# A nanobody against demethylmenaquinone methyltransferase

The binder covers a surface of strands, loops and parts of helices on demethylmenaquinone methyltransferase from Alphaproteobacteria. The patch is rich in aspartate and glutamate, with arginines and nonpolar side chains among them.

Target sequence: MKKLPPRNAVPTAVDPTPLKLTRDMERLPMNRETTNRIRFVLEDILPPFLRDSRLFKGVASLAWGEHIAHLARFRERAPFLTASEYEQLYRKHPRVHKGTDNSEACVRKIAAEVRGSSVCDVGCGTGVLLKHIRGANPDLQRLAGVDFAIDDAAQIEGVEYVAAMIEELPFDDGEFDTVVCTHVIEHILDYRKAIAELRRITRQRLIIVVPREREYRYTFNPHFNFFPYTHSFLRAMHPVPARHECIDIGRDIFYCEDRI

Starting nanobody: QVQLVESGGGMVQPGGSLRLSCAASGFTFSRFHMSWVRRAPGKGPEWVSYINNNGDEIIYADSVKGRFTISRDNAKNTLYLQMNSLKPEDTALYYCARTRTRRNLEYTYWGQGTQVTVSS

Folding the sequences together gives this model.
């Protein structure tokens, strides 16, 4: 039986890349640290009545234009999106940061918690997190990355990149020893379906990172789901396995579970 | 467990047509991208066509573009290749392949293949 990959099978067509970040979203060319400082001011300093006020909307619009109002309408409309409209949103909201969205402390924790010999990063971008994981775990045999849009020109050597939506992953049950999914779940309308898919493809260990944040009327991010506390995220993971960890790392929630 | 069974091959004259089928089992067909790959006598494998999991992204090799049509029926777990205007250089063993990417065929499963022979 022939199970070997073809050595010379190469597609010749050039496929158009997914839609790029809009010009309005590019007005926020901020690194992780700057984004965290803005979140600190909004979440820990400003009272809710100020940050949800129409005055705050006015001031924020002067600095970032009408992007803030657009994001508010975006969230209000989200429960009513058709499947086609939701897929179009996937195409229009690419990553906004270069590199990884994870802090250095989170990257170190993720890399330390990898188990087995195969790793899949769901929501991988260009594979920066996978590069860090490989550096800390040099004996890994297989690295895969999944994202809705894969840029053929910016791929890291030795990583298998797969284009897919998290709600329907093109992998077999238990295909990867460790599955990592960082800064994705907050963007997913049906995140329970996404979590089920993450668990399905995981053989040993599942790692998820989400921002620890409260919802506001006027924010800078296109998030649908907000997890202010570790128990808020643990409820999303119901039923939680006996062997798990869920902690704050900086302004993120780090979650890790063993599948058995 | 993964099984891919190709059928529909045969001998045809130049300019003829054939329709290949691939019956898939042992996995959830609708989750996976699929490809046709061929191997001519004495040559290495050549990628022919690709179709994504829901059928809305289709790509052909330049050598078959305009003559071959790939399709899938996810309800029947079946992949198809309609081959028109066949040429002698299309003579090959045609494989149905389960694939994850257009660029990297690691972890691709292959069927046993079906022979297509184009000769006068």
């Amino acid at each position: 039986m022939k199970k070997l990959p073809p050595r010379n099978a190469v597609p010749t067509a050039v496929d158009p890349t997914p839609l790029k970040l809009t010009r309005d979203m590019e007005r926020l060319p901020m690194n992780r640290e700057t984004t965290n400082r803005i979140r600190f001011v909004l979440e820990d300093i400003l009272p809710p009545f100020l940050r949800d006020s129409r005055l705050f909307k006015g001031v924020a619009s002067l600095a970032w234009g009408e992007h803030i109002a657009h994001l508010a309408r975006f969230r209000e409309r989200a429960p009513f999106l058709t499947a086609s409209e939701y897929e179009q949103l996937y195409r229009k909201h690419p990553r906004v940061h270069k590199g990884t969205d994870n802090s250095e402390a989170c990257v170190r924790k993720i890399a330390a918690e990898v188990r087995g010999s195969s790793v899949c990063d769901v929501g991988c971008g260009t594979g920066v997190l996978l590069k860090h994981i490989r550096g800390a775990n040099p004996d890994l045999q297989r690295l895969a990355g999944v994202d809705f849009a894969i840029d053929d020109a910016a791929q890291i050597e030795g990583v298998e990149y797969v284009a897919a939506m998290i709600e329907e992953l093109p992998f077999d049950d238990g295909e990867f020893d460790t599955v990592v999914c960082t800064h994705v779940i907050e963007h997913i309308l049906d995140y329970r379906k996404a979590i089920a898919e993450l668990r399905r493809i995981t053989r040993q260990r599942l790692i998820i990172v989400v921002p620890r944040e409260r919802e506001y009327r006027y924010t800078f991010n296109p998030h649908f789901n907000f997890f202010p506390y570790t128990h808020s995220f643990l409820r999303a993971m119901h039923p939680v396995p006996a062997r798990h960890e869920c902690i704050d790392i900086g302004r993120d929630i780090f979650y890790c579970e063993d599948r058995i | 467990q993964v099984q891919l069974v190709e059928s529909g091959g045969g001998m045809v004259q130049p300019g003829g047509s054939l329709r290949l089928s691939c019956a898939a089992s042992g996995f959830t067909f609708s989750r996976f991208h699929m490809s046709w790959v061929r191997r001519a006598p004495g040559k290495g494998p050549e990628w022919v066509s690709y179709i994504n999991n829901n059928g809305d992204e289709i790509i052909y090799a330049d050598s078959v573009k305009g003559r071959f049509t790939i399709s899938r029926d996810n309800a029947k777990n079946t992949l198809y290749l309609q081959m028109n205007s066949l040429k002698p250089e299309d003579t090959a063993l045609y494989y149905c392949a389960r694939t994850r990417t257009r660029r990297n065929l690691e972890y691709t499963y292959w069927g046993q293949g079906t022979q297509v022979t184009v000769s006068s």

All structures and binding effects here are computed, and however reasonable they look, none has been measured. Each round mutates the parent, the best design so far. Numbering is sequential along each chain and follows no antibody scheme. Target residues are marked as such, and all others belong to the binder, whose binding loops are CDR1, CDR2 and CDR3.

## The CDR1 and CDR3 loops

Q: In round 1, what does S30H+F32V+L105M do?

A: It is predicted to weaken binding. In the parent's CDR1, S30 grazes target E168 and F32 rests against target P170, F171 and D172, while L105 in CDR3 lies against target P6. The variant cannot be placed reliably. Trading the aromatic ring for a small valine may cost packing, but the three effects cannot be separated.

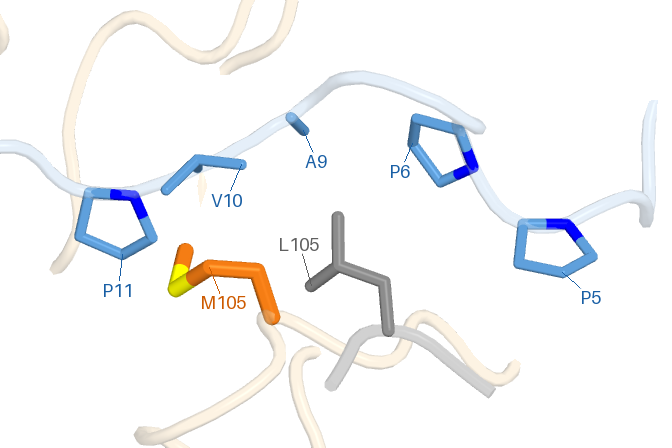
L105M, laid onto the parent's pose, with the old side chain gray, the new one orange and target P5, P6, A9, V10 and P11 blue. Each close-up shows one of several predicted models, with close polar atoms joined by dashes; the text goes by what most predictions agree on, which may be fewer bonds.

Q: How does R100Y, in CDR3, fare in round 2?

A: It comes out about level in the prediction, and the parent stays. R100 forms salt bridges with target E160 and E175 and touches target F171, but it also lies near the positive target R142. Tyrosine would remove both attraction and repulsion, which might cancel, though there is no dependable pose to check.

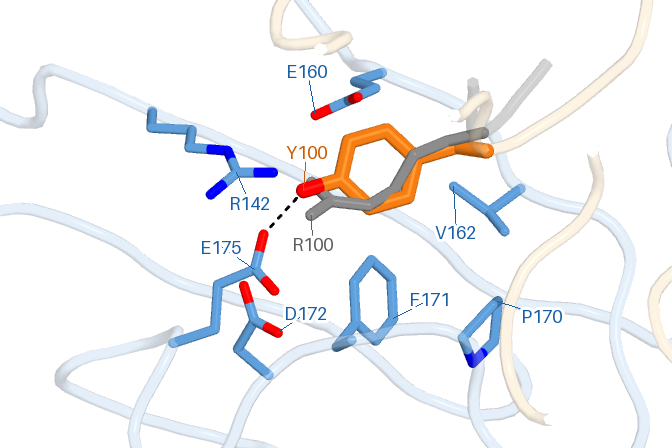
R100Y among target R142, E160, F171 and E175.

Q: Round 3 puts R31Y into CDR1. What follows?

A: The variant is less likely to bind, by the model. R31 pairs with target E197 and lies against target R200 despite their like charges. Where tyrosine would sit is uncertain, but the salt bridge may be worth more than the repulsion costs.

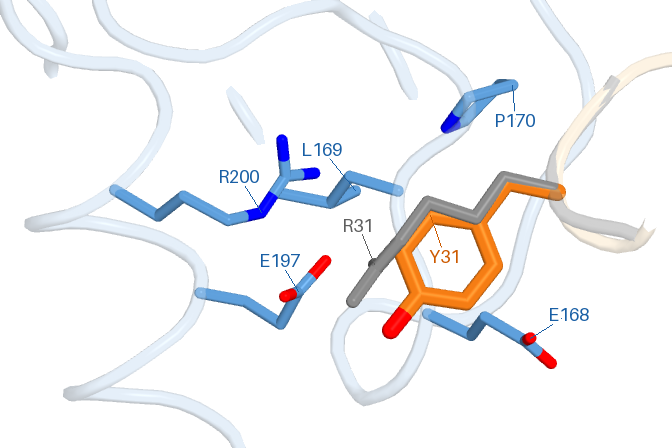
R31Y, laid onto the parent's pose, near target E168, E197 and R200.

Q: What is the effect of R98I, at the base of CDR3, in round 4?

A: It is inferior by the score. R98 makes a salt bridge with target D172, which a nonpolar isoleucine cannot do. That loss is a plausible cause, although the variant has no trustworthy pose.

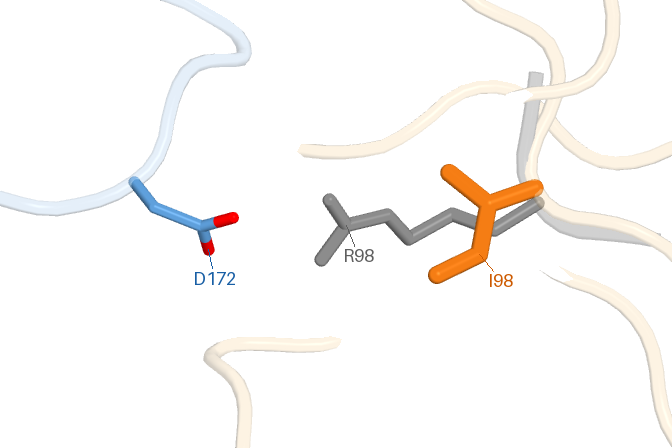
R98I, laid onto the parent's pose, beside target D172.

## Near target R142 and R200

Q: Round 5 tries Y107R in CDR3. How does it compare?

A: It comes out ahead in the prediction and becomes the parent. Both the old tyrosine and the new arginine lie against target R142, so the mutation brings like charges together. The binder also shifts on the target. Extra positive charge may suit this generally acidic surface, but the local contacts do not explain the gain.

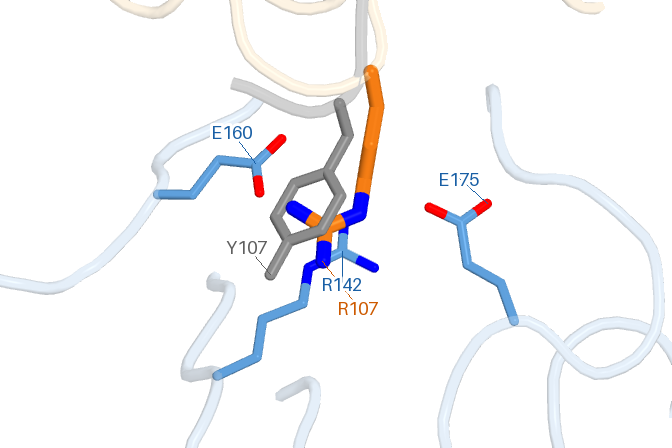
Y107R with target R142, E160 and E175.

Q: What comes of I58K+R100Y+R107G in round 6?

A: Together they are predicted to weaken binding. I58, in CDR2, has no lasting contact with the target. R100 now hydrogen-bonds to the backbone of target P170 while still meeting target F171 and E175, and R107 leans on target R142. Glycine would give up that packing and could loosen CDR3, but with no reliable pose and several mutations, none can be singled out.

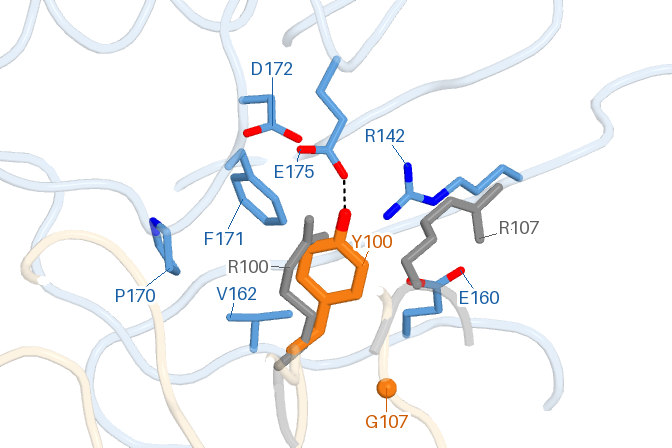
R100Y+R107G near target R142, E160, P170, F171 and E175.

Q: Where does R31P leave the design in round 7?

A: Behind the parent in the prediction. Proline gives up the salt bridge to target E197 and settles against target E168 and L169. The binder moves, and N53 loses its hydrogen bond to the backbone of target E168. Taken with R31Y, this suggests that the charge pair is useful at position 31.

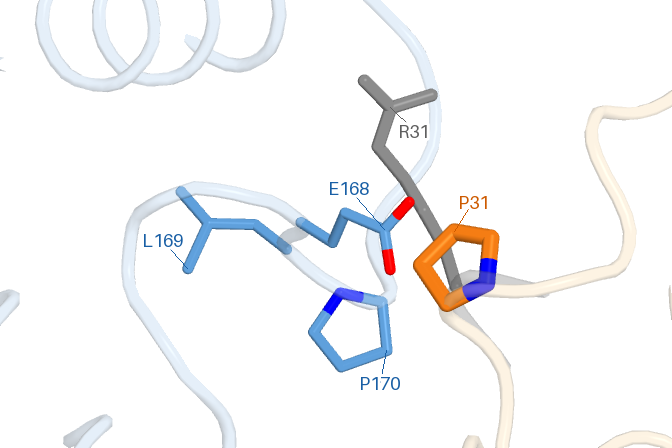
R31P, with the parent laid onto the new pose, beside target E168, L169 and P170.

Q: And R100V, in round 8?

A: It is roughly equal by the score and is not kept. In a shifted pose, valine touches target V162 in place of arginine's contacts with target P170, F171 and E175. Nonpolar packing and relief from the charge of target R142 may offset what is lost.

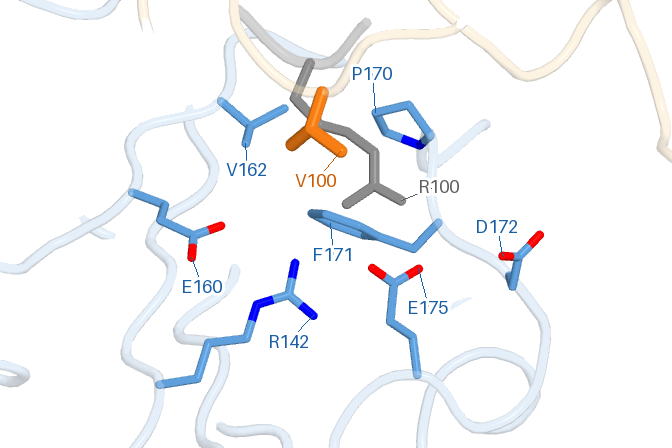
R100V among target R142, V162, P170, F171 and E175.

## Around target D172 and V162

Q: Round 9 makes the mutation R98H. What happens?

A: Binding becomes far less likely, by the model, and no convincing pose emerges. Histidine is shorter than arginine and mostly uncharged at neutral pH, so it probably cannot maintain the salt bridge to target D172.

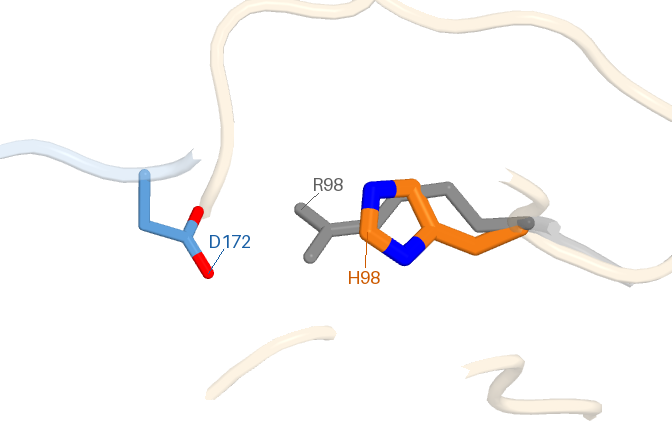
R98H, laid onto the parent's pose, next to target D172.

Q: How does the design respond to F32E in round 10?

A: It falls far behind in the prediction. The parent's ring lies against target P170, F171 and D172. Glutamate's placement is unresolved, but it would remove a broad nonpolar face and could bring a negative charge up to target D172. Either might contribute.

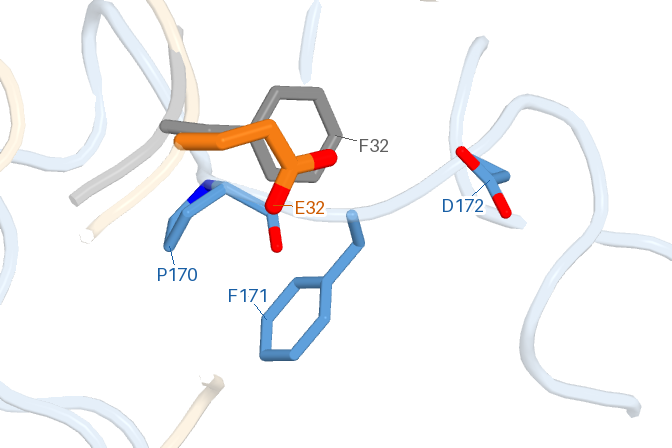
F32E with target P170, F171 and D172.

Q: What does T101S, in CDR3, bring in round 11?

A: A design that is superior by the score, so T101S joins Y107R in the parent. Threonine sits against target V162, whereas serine, smaller by a methyl group, only brushes target Y161. The pose shifts, and R103 gains packing against target D152. The benefit may come from letting the loop settle differently.

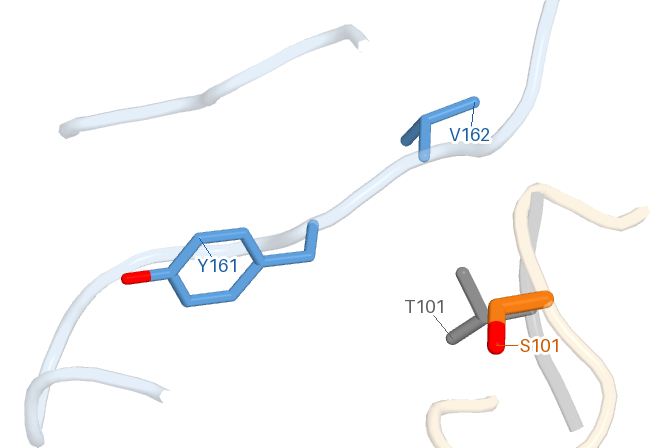
T101S beside target Y161 and V162.

Q: Round 12 tries N53Y+R98S. What is the outcome?

A: The pair is predicted to weaken binding greatly. N53, in CDR2, makes only glancing contact with target E168, while R98 holds the salt bridge to target D172. The variant cannot be positioned with confidence. Earlier substitutions make the loss of R98 the likelier cause, though the bulky tyrosine may add to it.

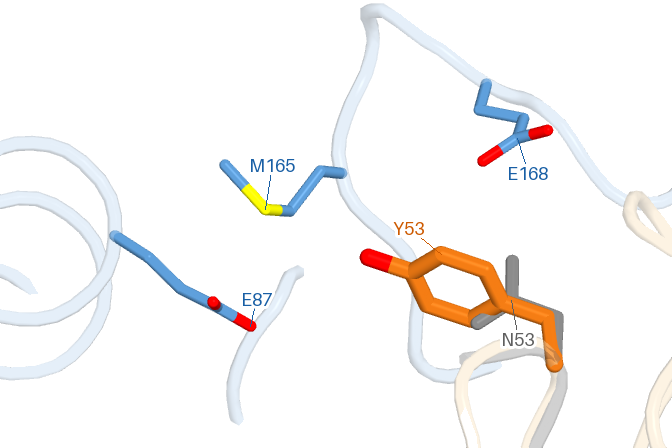
N53Y, laid onto the parent's pose, near target E87, M165 and E168.

Q: In round 13, how does R100Y do on the current parent?

A: It makes binding more likely, by the model, and is carried forward. Arginine's salt bridge to target E175 becomes a hydrogen bond from tyrosine, whose ring keeps contact with target F171 and adds target V162. Position 100 no longer sets a positive charge near target R142, and R107 gains packing against target E160.

The same mutation makes little difference in round 2. The parent now carries Y107R+T101S, and the accompanying shifts in pose may give the ring a better seat.

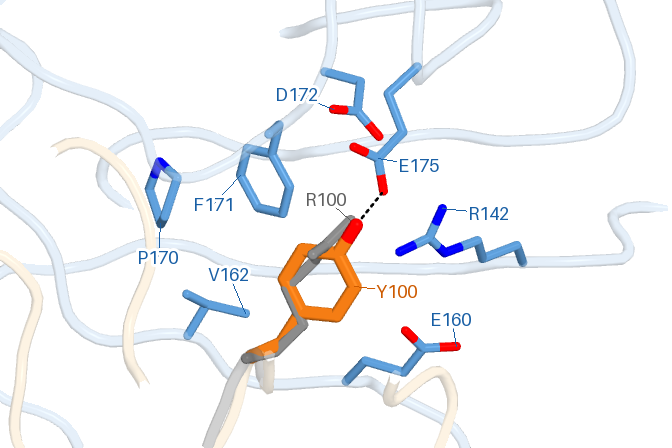
R100Y amid target R142, E160, V162, F171 and E175.

Q: What does R98D do in round 14?

A: The result is far inferior by the score. Aspartate reverses the charge that pairs with target D172, presumably turning attraction into repulsion, although the variant yields no dependable pose to confirm this.

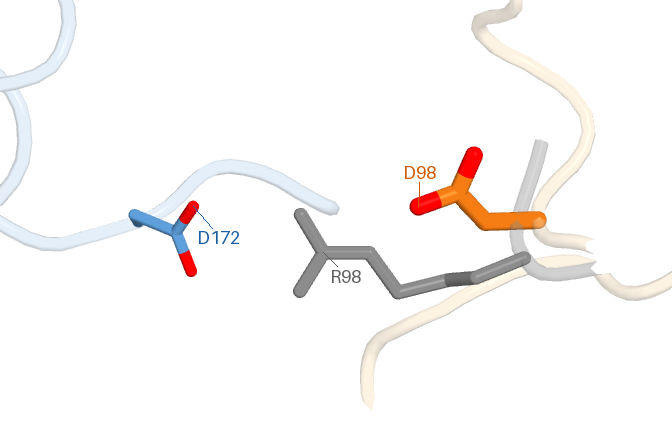
R98D, laid onto the parent's pose, with target D172.

## CDR2 together with CDR3

Q: Round 15 introduces D56S+R102P. How does it fare?

A: It is predicted to strengthen binding, and both mutations enter the parent. D56, in CDR2, pairs with target R91 but sits near the negative target E87. Serine gives up that salt bridge and hydrogen-bonds to target E87 instead.

In CDR3, R102 has a salt bridge with target D152 and a hydrogen bond to the backbone of target I150, whereas proline makes no persistent contact. Elsewhere, H33 gains packing against target P170. Reduced repulsion or a stiffer loop may outweigh the losses, but neither mutation is tested alone.

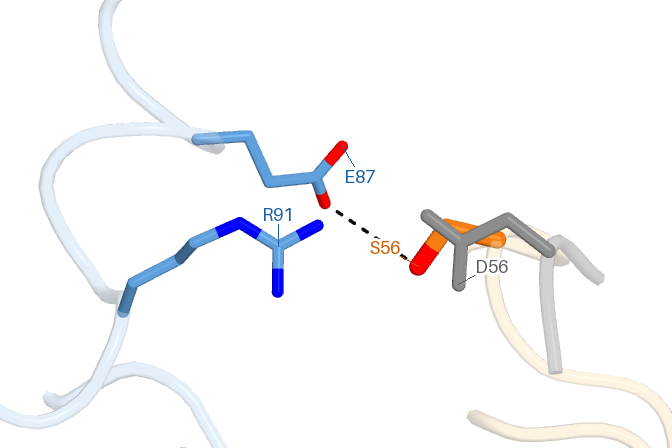
D56S beside target E87 and R91.

Q: What follows from N54Y+S101A+T108A in round 16?

A: The variant comes out ahead in the prediction, and all three are kept. In CDR2, N54 hydrogen-bonds to target E87, while Y54 lies against target M165 and E168 and hydrogen-bonds to the latter. N53 loses its bond to the backbone of target E168.

In CDR3, A101 just skims target Y161, as serine does, and position 108 has no stable target contact before or after. The tyrosine is the most visible change, but its share of the gain is not isolated.

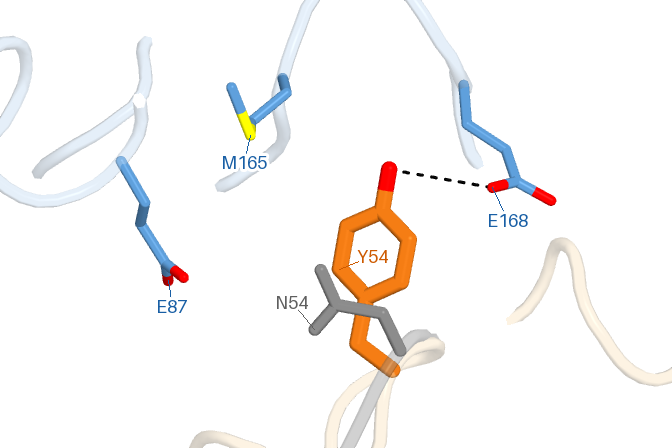
N54Y with target E87, M165 and E168.

## The whole interface

The best design carries N54Y+D56S+R100Y+S101A+R102P+Y107R+T108A, with position 101 having passed from threonine through serine to alanine. It is far more likely to bind than the starting nanobody, by the model, and its interface is predicted with confidence.

Final sequence: QVQLVESGGGMVQPGGSLRLSCAASGFTFSRFHMSWVRRAPGKGPEWVSYINNYGSEIIYADSVKGRFTISRDNAKNTLYLQMNSLKPEDTALYYCARTYAPRNLERAYWGQGTQVTVSS

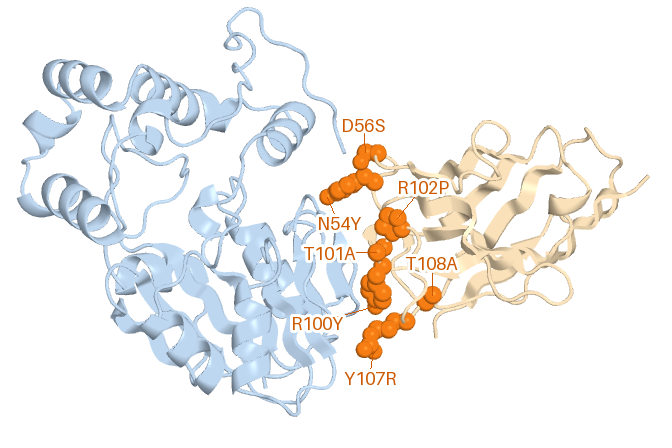
The final complex, with the target pale blue, the binder pale orange and side chains that differ from the start as orange spheres.

The predictions favor an interface built on R98, paired with target D172, and the aromatic F32, lying against target P170, F171 and D172. They also prefer arginine at position 31, opposite target E197. H33 bonds to the backbone of target A163 and R103 pairs with target D152, though neither position is varied.

Where nonpolar target residues adjoin a glutamate, tyrosine offers both packing and a hydrogen bond. It is favored at position 100 once Y107R+T101S are present, and at 54 as part of a combination. A small residue appears to suit 101, and arginine suits 107, where it ends up paired with target E160. Neutral serine at 56 and proline at 102 are supported only together.

The predictions most strongly disfavor replacing R98 or putting an acid at position 32, and they also count against giving up R31's salt bridge.